Researcher: The binder covers a mostly helical patch of a bacterial acyl carrier protein, where acidic and hydrophobic side chains lie together. It is an antibody Fv, with heavy chain (HC) and light chain (LC) each numbered sequentially.

The target is: MKREEVLEKFKTIFEERTGINEFKEEDKFIDDLGLDSLGIMDVVAGIEEEFDISVPDEDIGKLTTVKSAIDYIMEKVK

The starting binder is: VH: EVHLVESGGALVKPGGSLKLSCAASGFTSKHAEFSWVRQTPDKRLEWVATIDVLIGREYYPDSVKGQFTISRDNAKNTLYLQMSSLKSEDTAMYYCSISDSMVEVYWGQGTSVTVSS VL: DVLMTQTPLSLPVSLGDQASISCKSSQSLKSKWLRLYLEWYLQKPGQSPKLLVYKVSNRASGVPDRFSGSGSGTDFTLKISRVEAEDLGTYYCFQRGFNQKAFGGGTKLEIK

Modeller: All structures and outcomes here are computed predictions, not measurements, and real binding may differ.

Researcher: Take H to L at HC position 31, with R to W at LC position 96. H31 rests on target M41 and hydrogen-bonds to D57, while R96 lies against target L38.

Modeller: The modelled interaction gets weaker, and the start remains the running best. No reliable pose emerges. The lost hydrogen bond or the bulky tryptophan could be responsible.

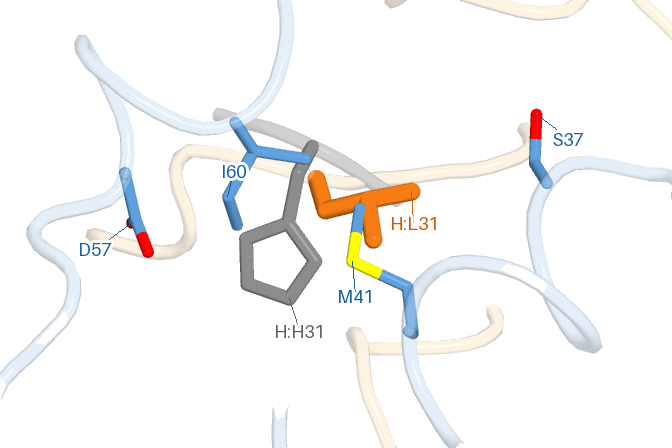
H to L at HC position 31, overlaid on the earlier pose near target M41 and D57, with the old side chain gray, the new orange and the target blue. Only one of the repeated predictions is pictured each time, with dashes for its possible hydrogen bonds; a bond that most other predictions lack is treated as absent in the text.

Researcher: What about S to L at HC position 101, with R to Q at LC position 96? S101 only grazes target L38, which R96 contacts.

Modeller: The prediction is about level, so neither is kept. The pose moves: HC L101 reaches target M41, LC Q96 still meets L38, and the LC F98 backbone hydrogen-bonds to D36. Packing on target M41 by HC H31 is lost, as is LC packing on T18 and I30, so gains and losses may cancel.

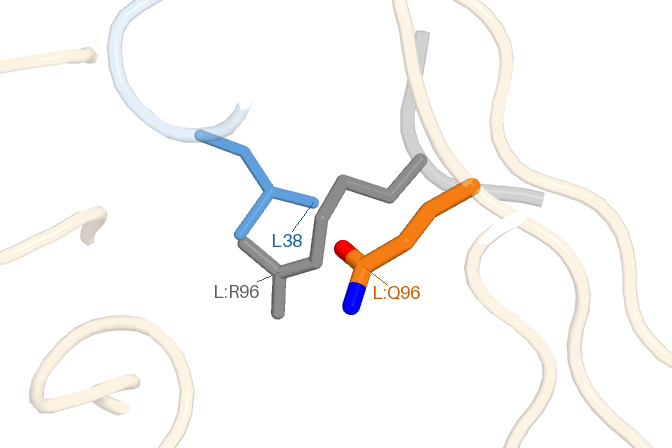
R to Q at LC position 96, beside target L38.

Researcher: And E to Q at HC position 33, with Y to F at LC position 37? E33 sits near target D36, and Y37 brushes target G39.

Modeller: This design comes out ahead in the prediction and becomes the running best. In a shifted pose, HC Q33 hydrogen-bonds to target D36 and packs on L38. LC F37 takes over target T18 from LC L36, and HC M102 meets D42. Replacing acid-to-acid repulsion with a hydrogen bond plausibly helps, though HC D52 now lies near D36 and neither mutation is tested alone.

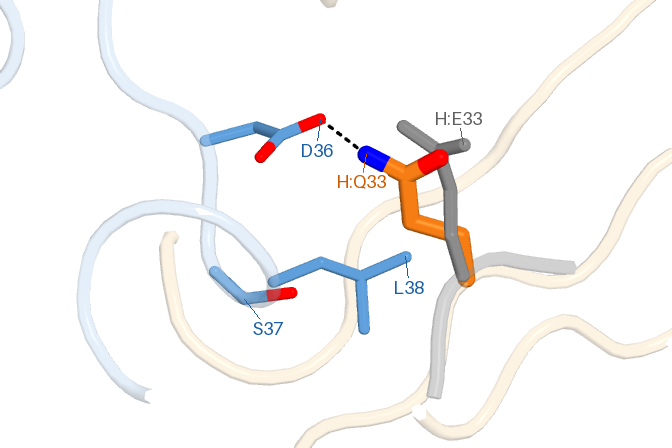
E to Q at HC position 33, with the old binder overlaid on the new pose, near target D36, S37 and L38.

Researcher: How does W to Y at LC position 33 fare? In this pose W33 has no lasting target contact.

Modeller: Predicted affinity hardly moves, so W33 stays. The tyrosine leans on target L33, apparently to little effect.

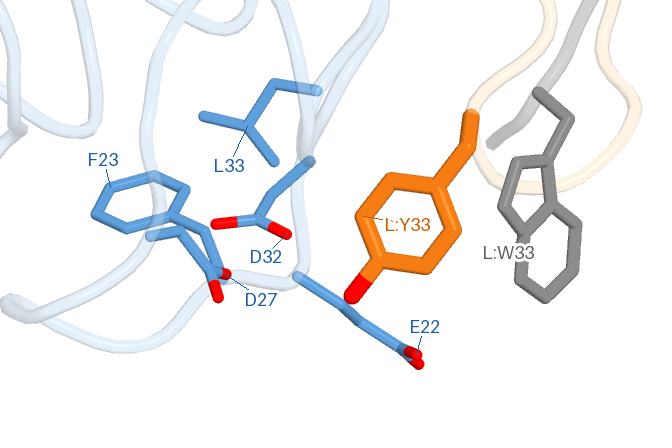
W to Y at LC position 33, near target D32 and L33.

Researcher: Consider R to L at both HC position 57 and LC position 96. These arginines now form salt bridges with target D31 and D36, respectively.

Modeller: The pair is predicted to destabilize the complex and is dropped. The model cannot place the binder confidently. Leucine cannot pair with an acid, so losing one or both bridges is a likely cause.

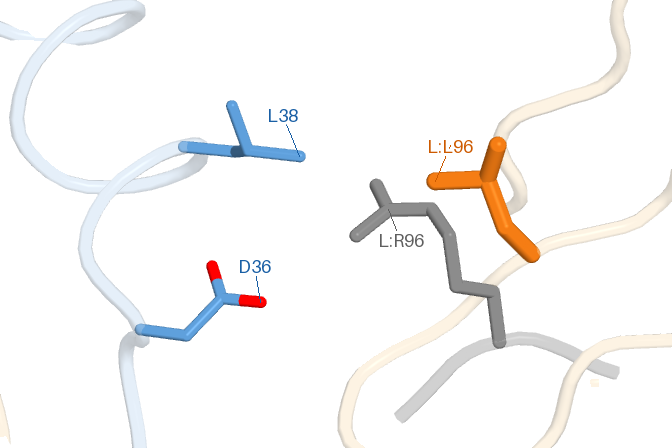
R to L at LC position 96, near target D36 and L38.

Researcher: What of A to P at HC position 32, where alanine just reaches target S37?

Modeller: The modelled interaction is much the same, and A32 stays. Proline makes no persistent contact, and there was probably little to lose.

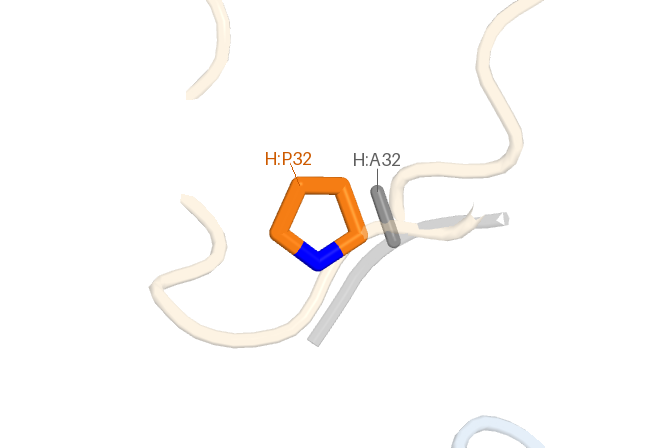
A to P at HC position 32, with no target residue close enough to draw.

Researcher: Suppose we combine R to K at HC position 57 with K to L at LC position 55. R57 pairs with target D31, and K55 with target D42.

Modeller: It scores below the running best and is set aside, with no dependable pose. Position 57 keeps its charge while position 55 loses it, which casts suspicion on the D42 bridge, but lysine's shorter reach at 57 could also matter.

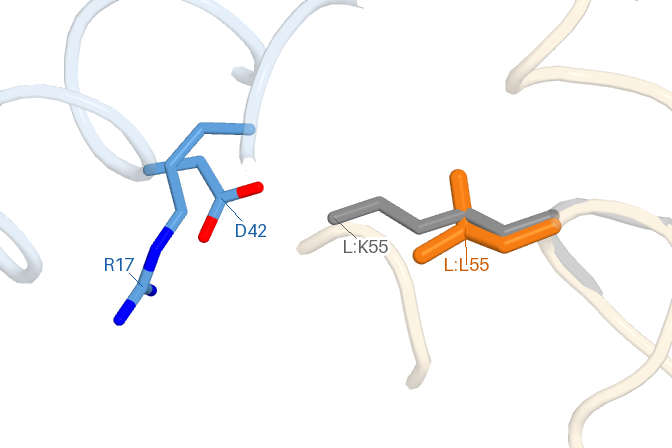
K to L at LC position 55, overlaid on the earlier pose near target R17 and D42.

Researcher: Then K to R at HC position 30, with R to P at HC position 57? K30 skims target D57, and R57 bridges to target D31.

Modeller: That is expected to reduce affinity, so neither carries forward. The pose is again uncertain. Proline removes a charge and constrains the backbone, either of which might unsettle the loop, though the change at 30 cannot be excluded.

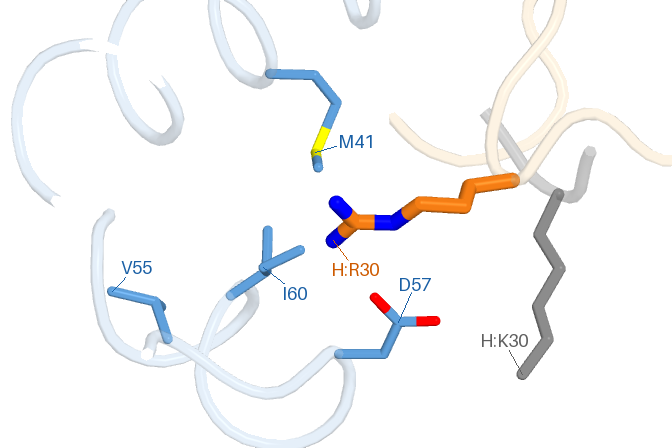
K to R at HC position 30, overlaid on the earlier pose near target M41 and D57.

Researcher: How about H to P at HC position 31, with S to R at HC position 99? H31 packs on target M41 and hydrogen-bonds to S37 through its backbone. S99 scarcely reaches target L38.

Modeller: The modelled interaction gets stronger, making this the running best. P31 holds no steady contact, but R99 and HC A32 now pack on target L38, and HC L54 gains a backbone hydrogen bond to S37. Fuller cover of L38, or a stiffer loop, may explain it. The bridge from HC R57 to target D31 disappears, so it seems dispensable here.

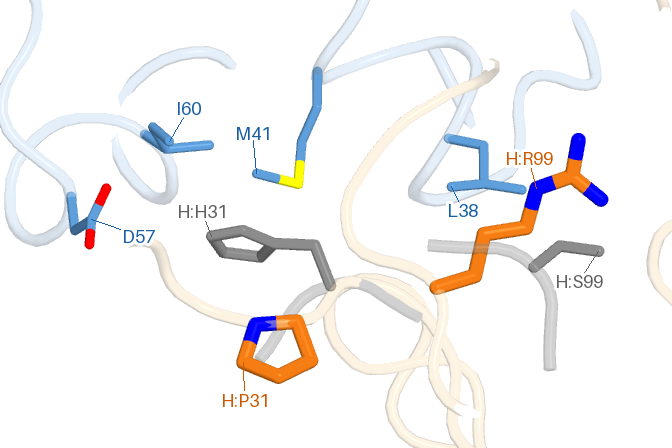
H to P at HC position 31 and S to R at HC position 99, near target L38, M41 and D57.

Researcher: What happens with R to N at LC position 35? The arginine lies along target I20.

Modeller: The prediction shows no real difference, and R35 stays. Asparagine only grazes target L35, suggesting the I20 contact contributes little.

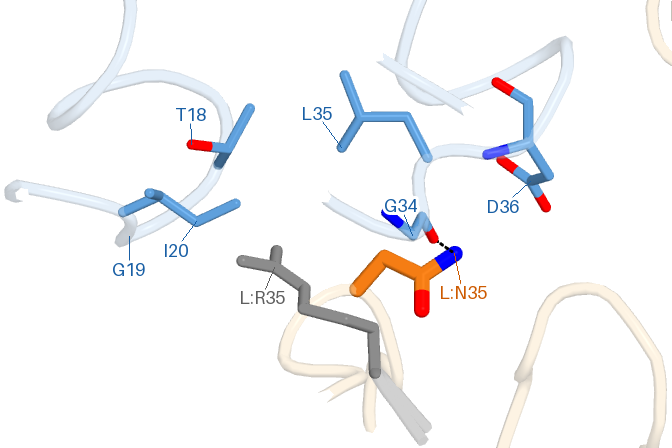
R to N at LC position 35, near target I20 and L35.

Researcher: Now I to T at HC position 55, with R to I at LC position 35. I55 packs on target I30 and D36, and R35 on target I20.

Modeller: This one comes out behind in the prediction and is not kept. HC T55 retains only target I30, and LC I35 brushes T18. LC R96 loses both D36 and L38, though HC R57 regains D31. Since position 35 tolerates asparagine, the smaller, more polar threonine is the likelier cause, but that is an inference.

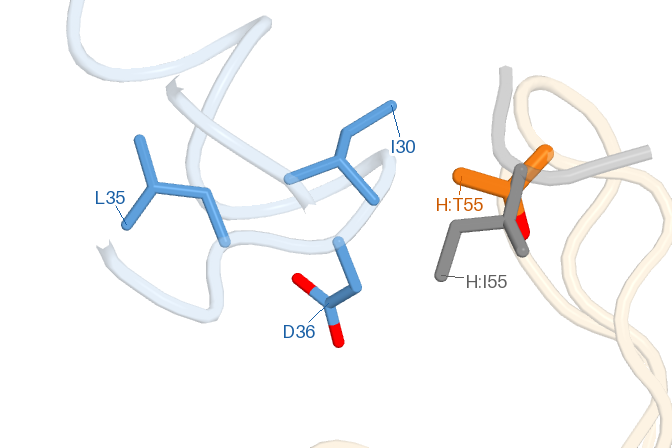
I to T at HC position 55, near target I30, L35 and D36.

Researcher: And L to I alone at HC position 54? L54 nestles against target S37, I40 and I60, with its backbone hydrogen bond to S37.

Modeller: The swap is expected to reduce affinity, so leucine stays. Isoleucine keeps only the packing on S37, and LC R96 leaves target L38. New contacts from HC I55 to S37 and HC R57 to D31 do not compensate. Branching nearer the backbone probably gives the wrong shape to reach I40 and I60.

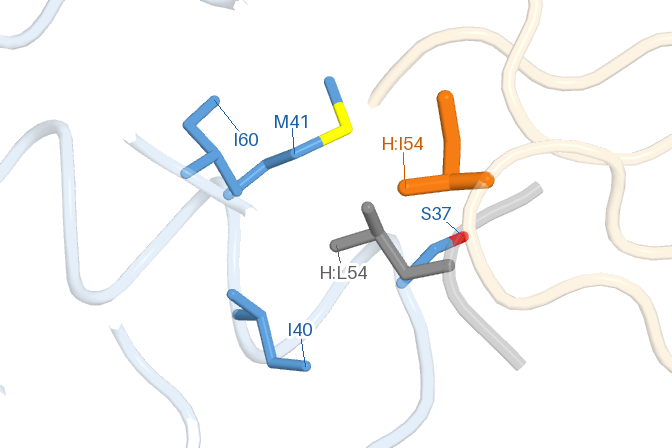
L to I at HC position 54, near target S37, I40 and I60.

Researcher: What does Q to L at HC position 33 do? Q33 hydrogen-bonds to target D36 and lies on L38.

Modeller: It is predicted to destabilize the complex, and Q33 is retained. Leucine touches both residues but offers the acid no hydrogen bond. HC A32 loses L38, and HC L54 loses I40 and its bond to S37, although the D31 bridge returns. This position seems to need a neutral polar partner for D36.

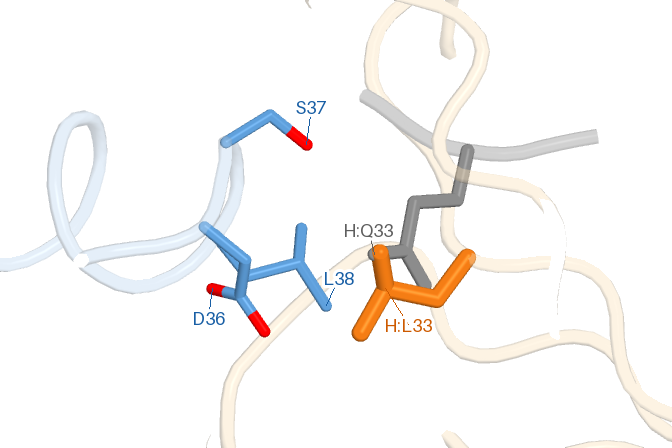
Q to L at HC position 33, near target D36, S37 and L38.

Researcher: Take A to L at HC position 32. The alanine now touches target S37 and L38.

Modeller: It scores above the running best and replaces it. Leucine keeps those contacts and extends to target M41, which HC L54 now meets too. The longer side chain likely buries hydrophobic surface that alanine, or the compact proline earlier, cannot reach.

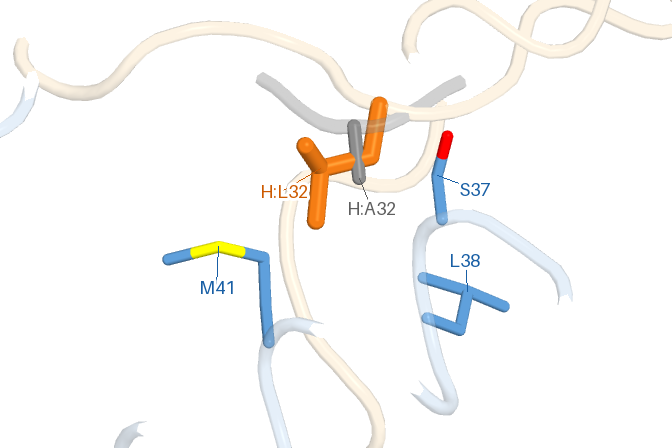
A to L at HC position 32, near target S37, L38 and M41.

Researcher: On this background, what about W to Y at LC position 33? W33 still has no steady partner.

Modeller: Expected affinity is essentially unchanged, so tryptophan remains. Tyrosine skims target D32 and G34, probably too lightly to matter.

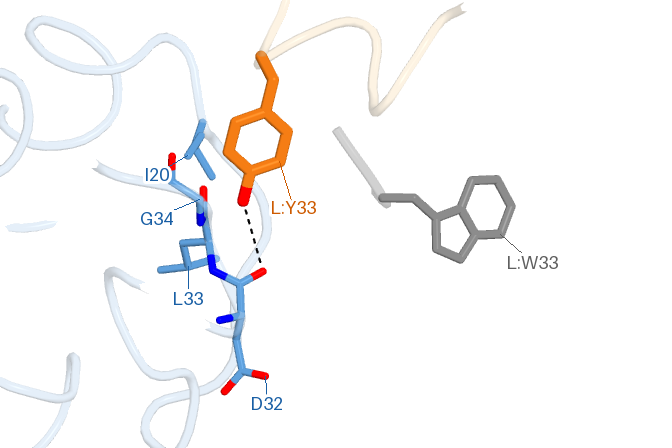
W to Y at LC position 33, with the old binder overlaid on the new pose, near target D32 and G34.

Researcher: Consider L to F at HC position 54, with M to L at HC position 102. L54 covers target S37, I40, M41 and I60 and hydrogen-bonds to S37. M102 lies on target L38 and D42.

Modeller: The modelled interaction gets weaker, and both are discarded. F54 loses I40 and the hydrogen bond, while L102 loses L38. LC F98 gains target L35 and D36, without making up the difference. Both replacements are hydrophobic, so shape is the probable problem at one or both sites.

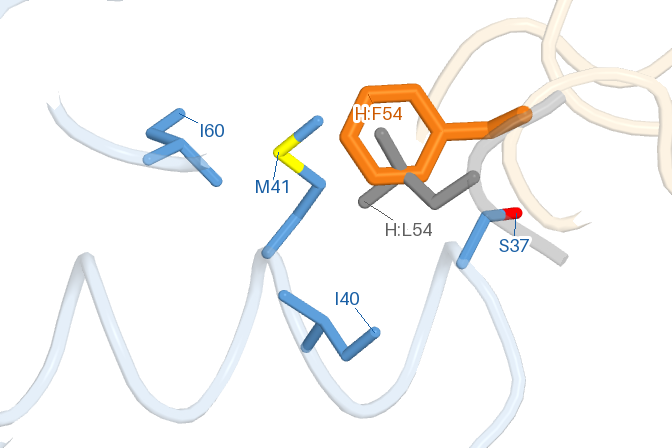
L to F at HC position 54, near target S37, I40, M41 and I60.

Researcher: What about M to N at HC position 102, with R to M at LC position 96? Both old residues pack on target L38. M102 also meets target D42, and R96 bridges to D36.

Modeller: This design comes out far behind in the prediction and is dropped. N102 has no stable contact, and M96 hardly reaches L38. The pose shifts, with LC F98 meeting target L35 and HC L54 losing I40, I60 and its bond to S37. Uncovering L38 while removing the salt bridge may loosen the whole interface.

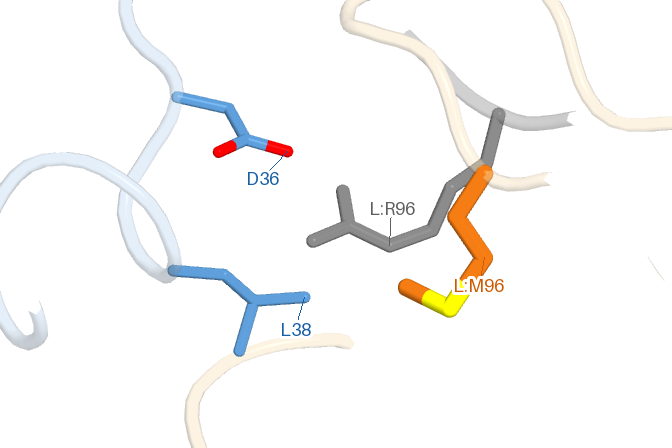
R to M at LC position 96, near target D36 and L38.

Researcher: And L to K at LC position 36, where leucine has no lasting target contact?

Modeller: The prediction stays about even, so L36 remains. Lysine finds no partner either, and charge without a nearby acid seems to add nothing.

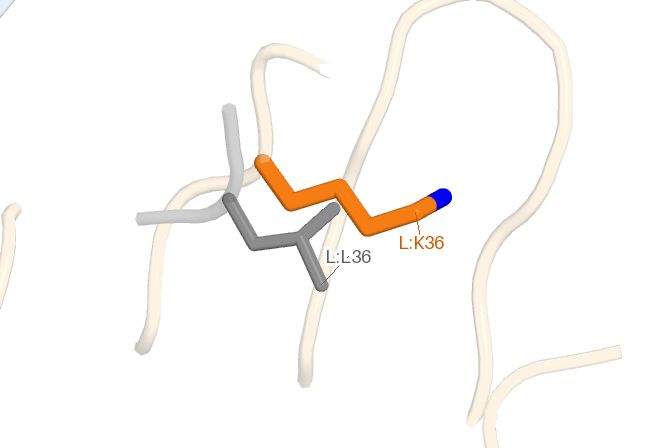
L to K at LC position 36, with no target residue close enough to draw.

Researcher: Which design is best overall?

Modeller: The one carrying HC P31, L32, Q33 and R99 with LC F37. It scores far above the start, with a moderately confident predicted interface.

Its sequence is: VH: EVHLVESGGALVKPGGSLKLSCAASGFTSKPLQFSWVRQTPDKRLEWVATIDVLIGREYYPDSVKGQFTISRDNAKNTLYLQMSSLKSEDTAMYYCSIRDSMVEVYWGQGTSVTVSS VL: DVLMTQTPLSLPVSLGDQASISCKSSQSLKSKWLRLFLEWYLQKPGQSPKLLVYKVSNRASGVPDRFSGSGSGTDFTLKISRVEAEDLGTYYCFQRGFNQKAFGGGTKLEIK

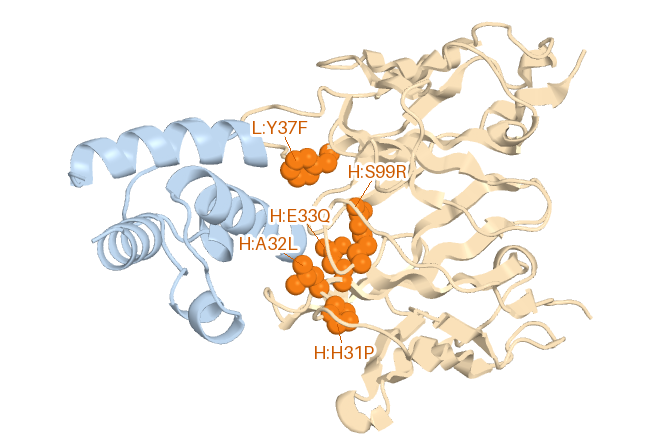
The final complex, with the target pale blue, the binder pale orange and side chains that differ from the start as orange spheres.

Researcher: So what does this target want from a binder?

Modeller: The predictions favor close cover of target S37, L38, I40, M41 and I60. Leucine suits HC positions 32 and 54, while the long side chains of HC R99, HC M102 and LC R96 lie against L38. HC D52 hydrogen-bonds to S37, and HC I55 covers I30.

The target's acids appear to want polar partners: HC Q33 and LC R96 for D36, and LC K55 for D42. Support for those basic residues, and for HC I55 and M102, comes only from paired mutations. The bridge to target D31 looks optional, although every design replacing HC R57 fares worse in the prediction. LC positions 33, 35 and 36 look tolerant.

The predictions argue against an acid or leucine at HC position 33, against reshaping HC L54, and against stripping the salt bridge from target D36 while exposing L38.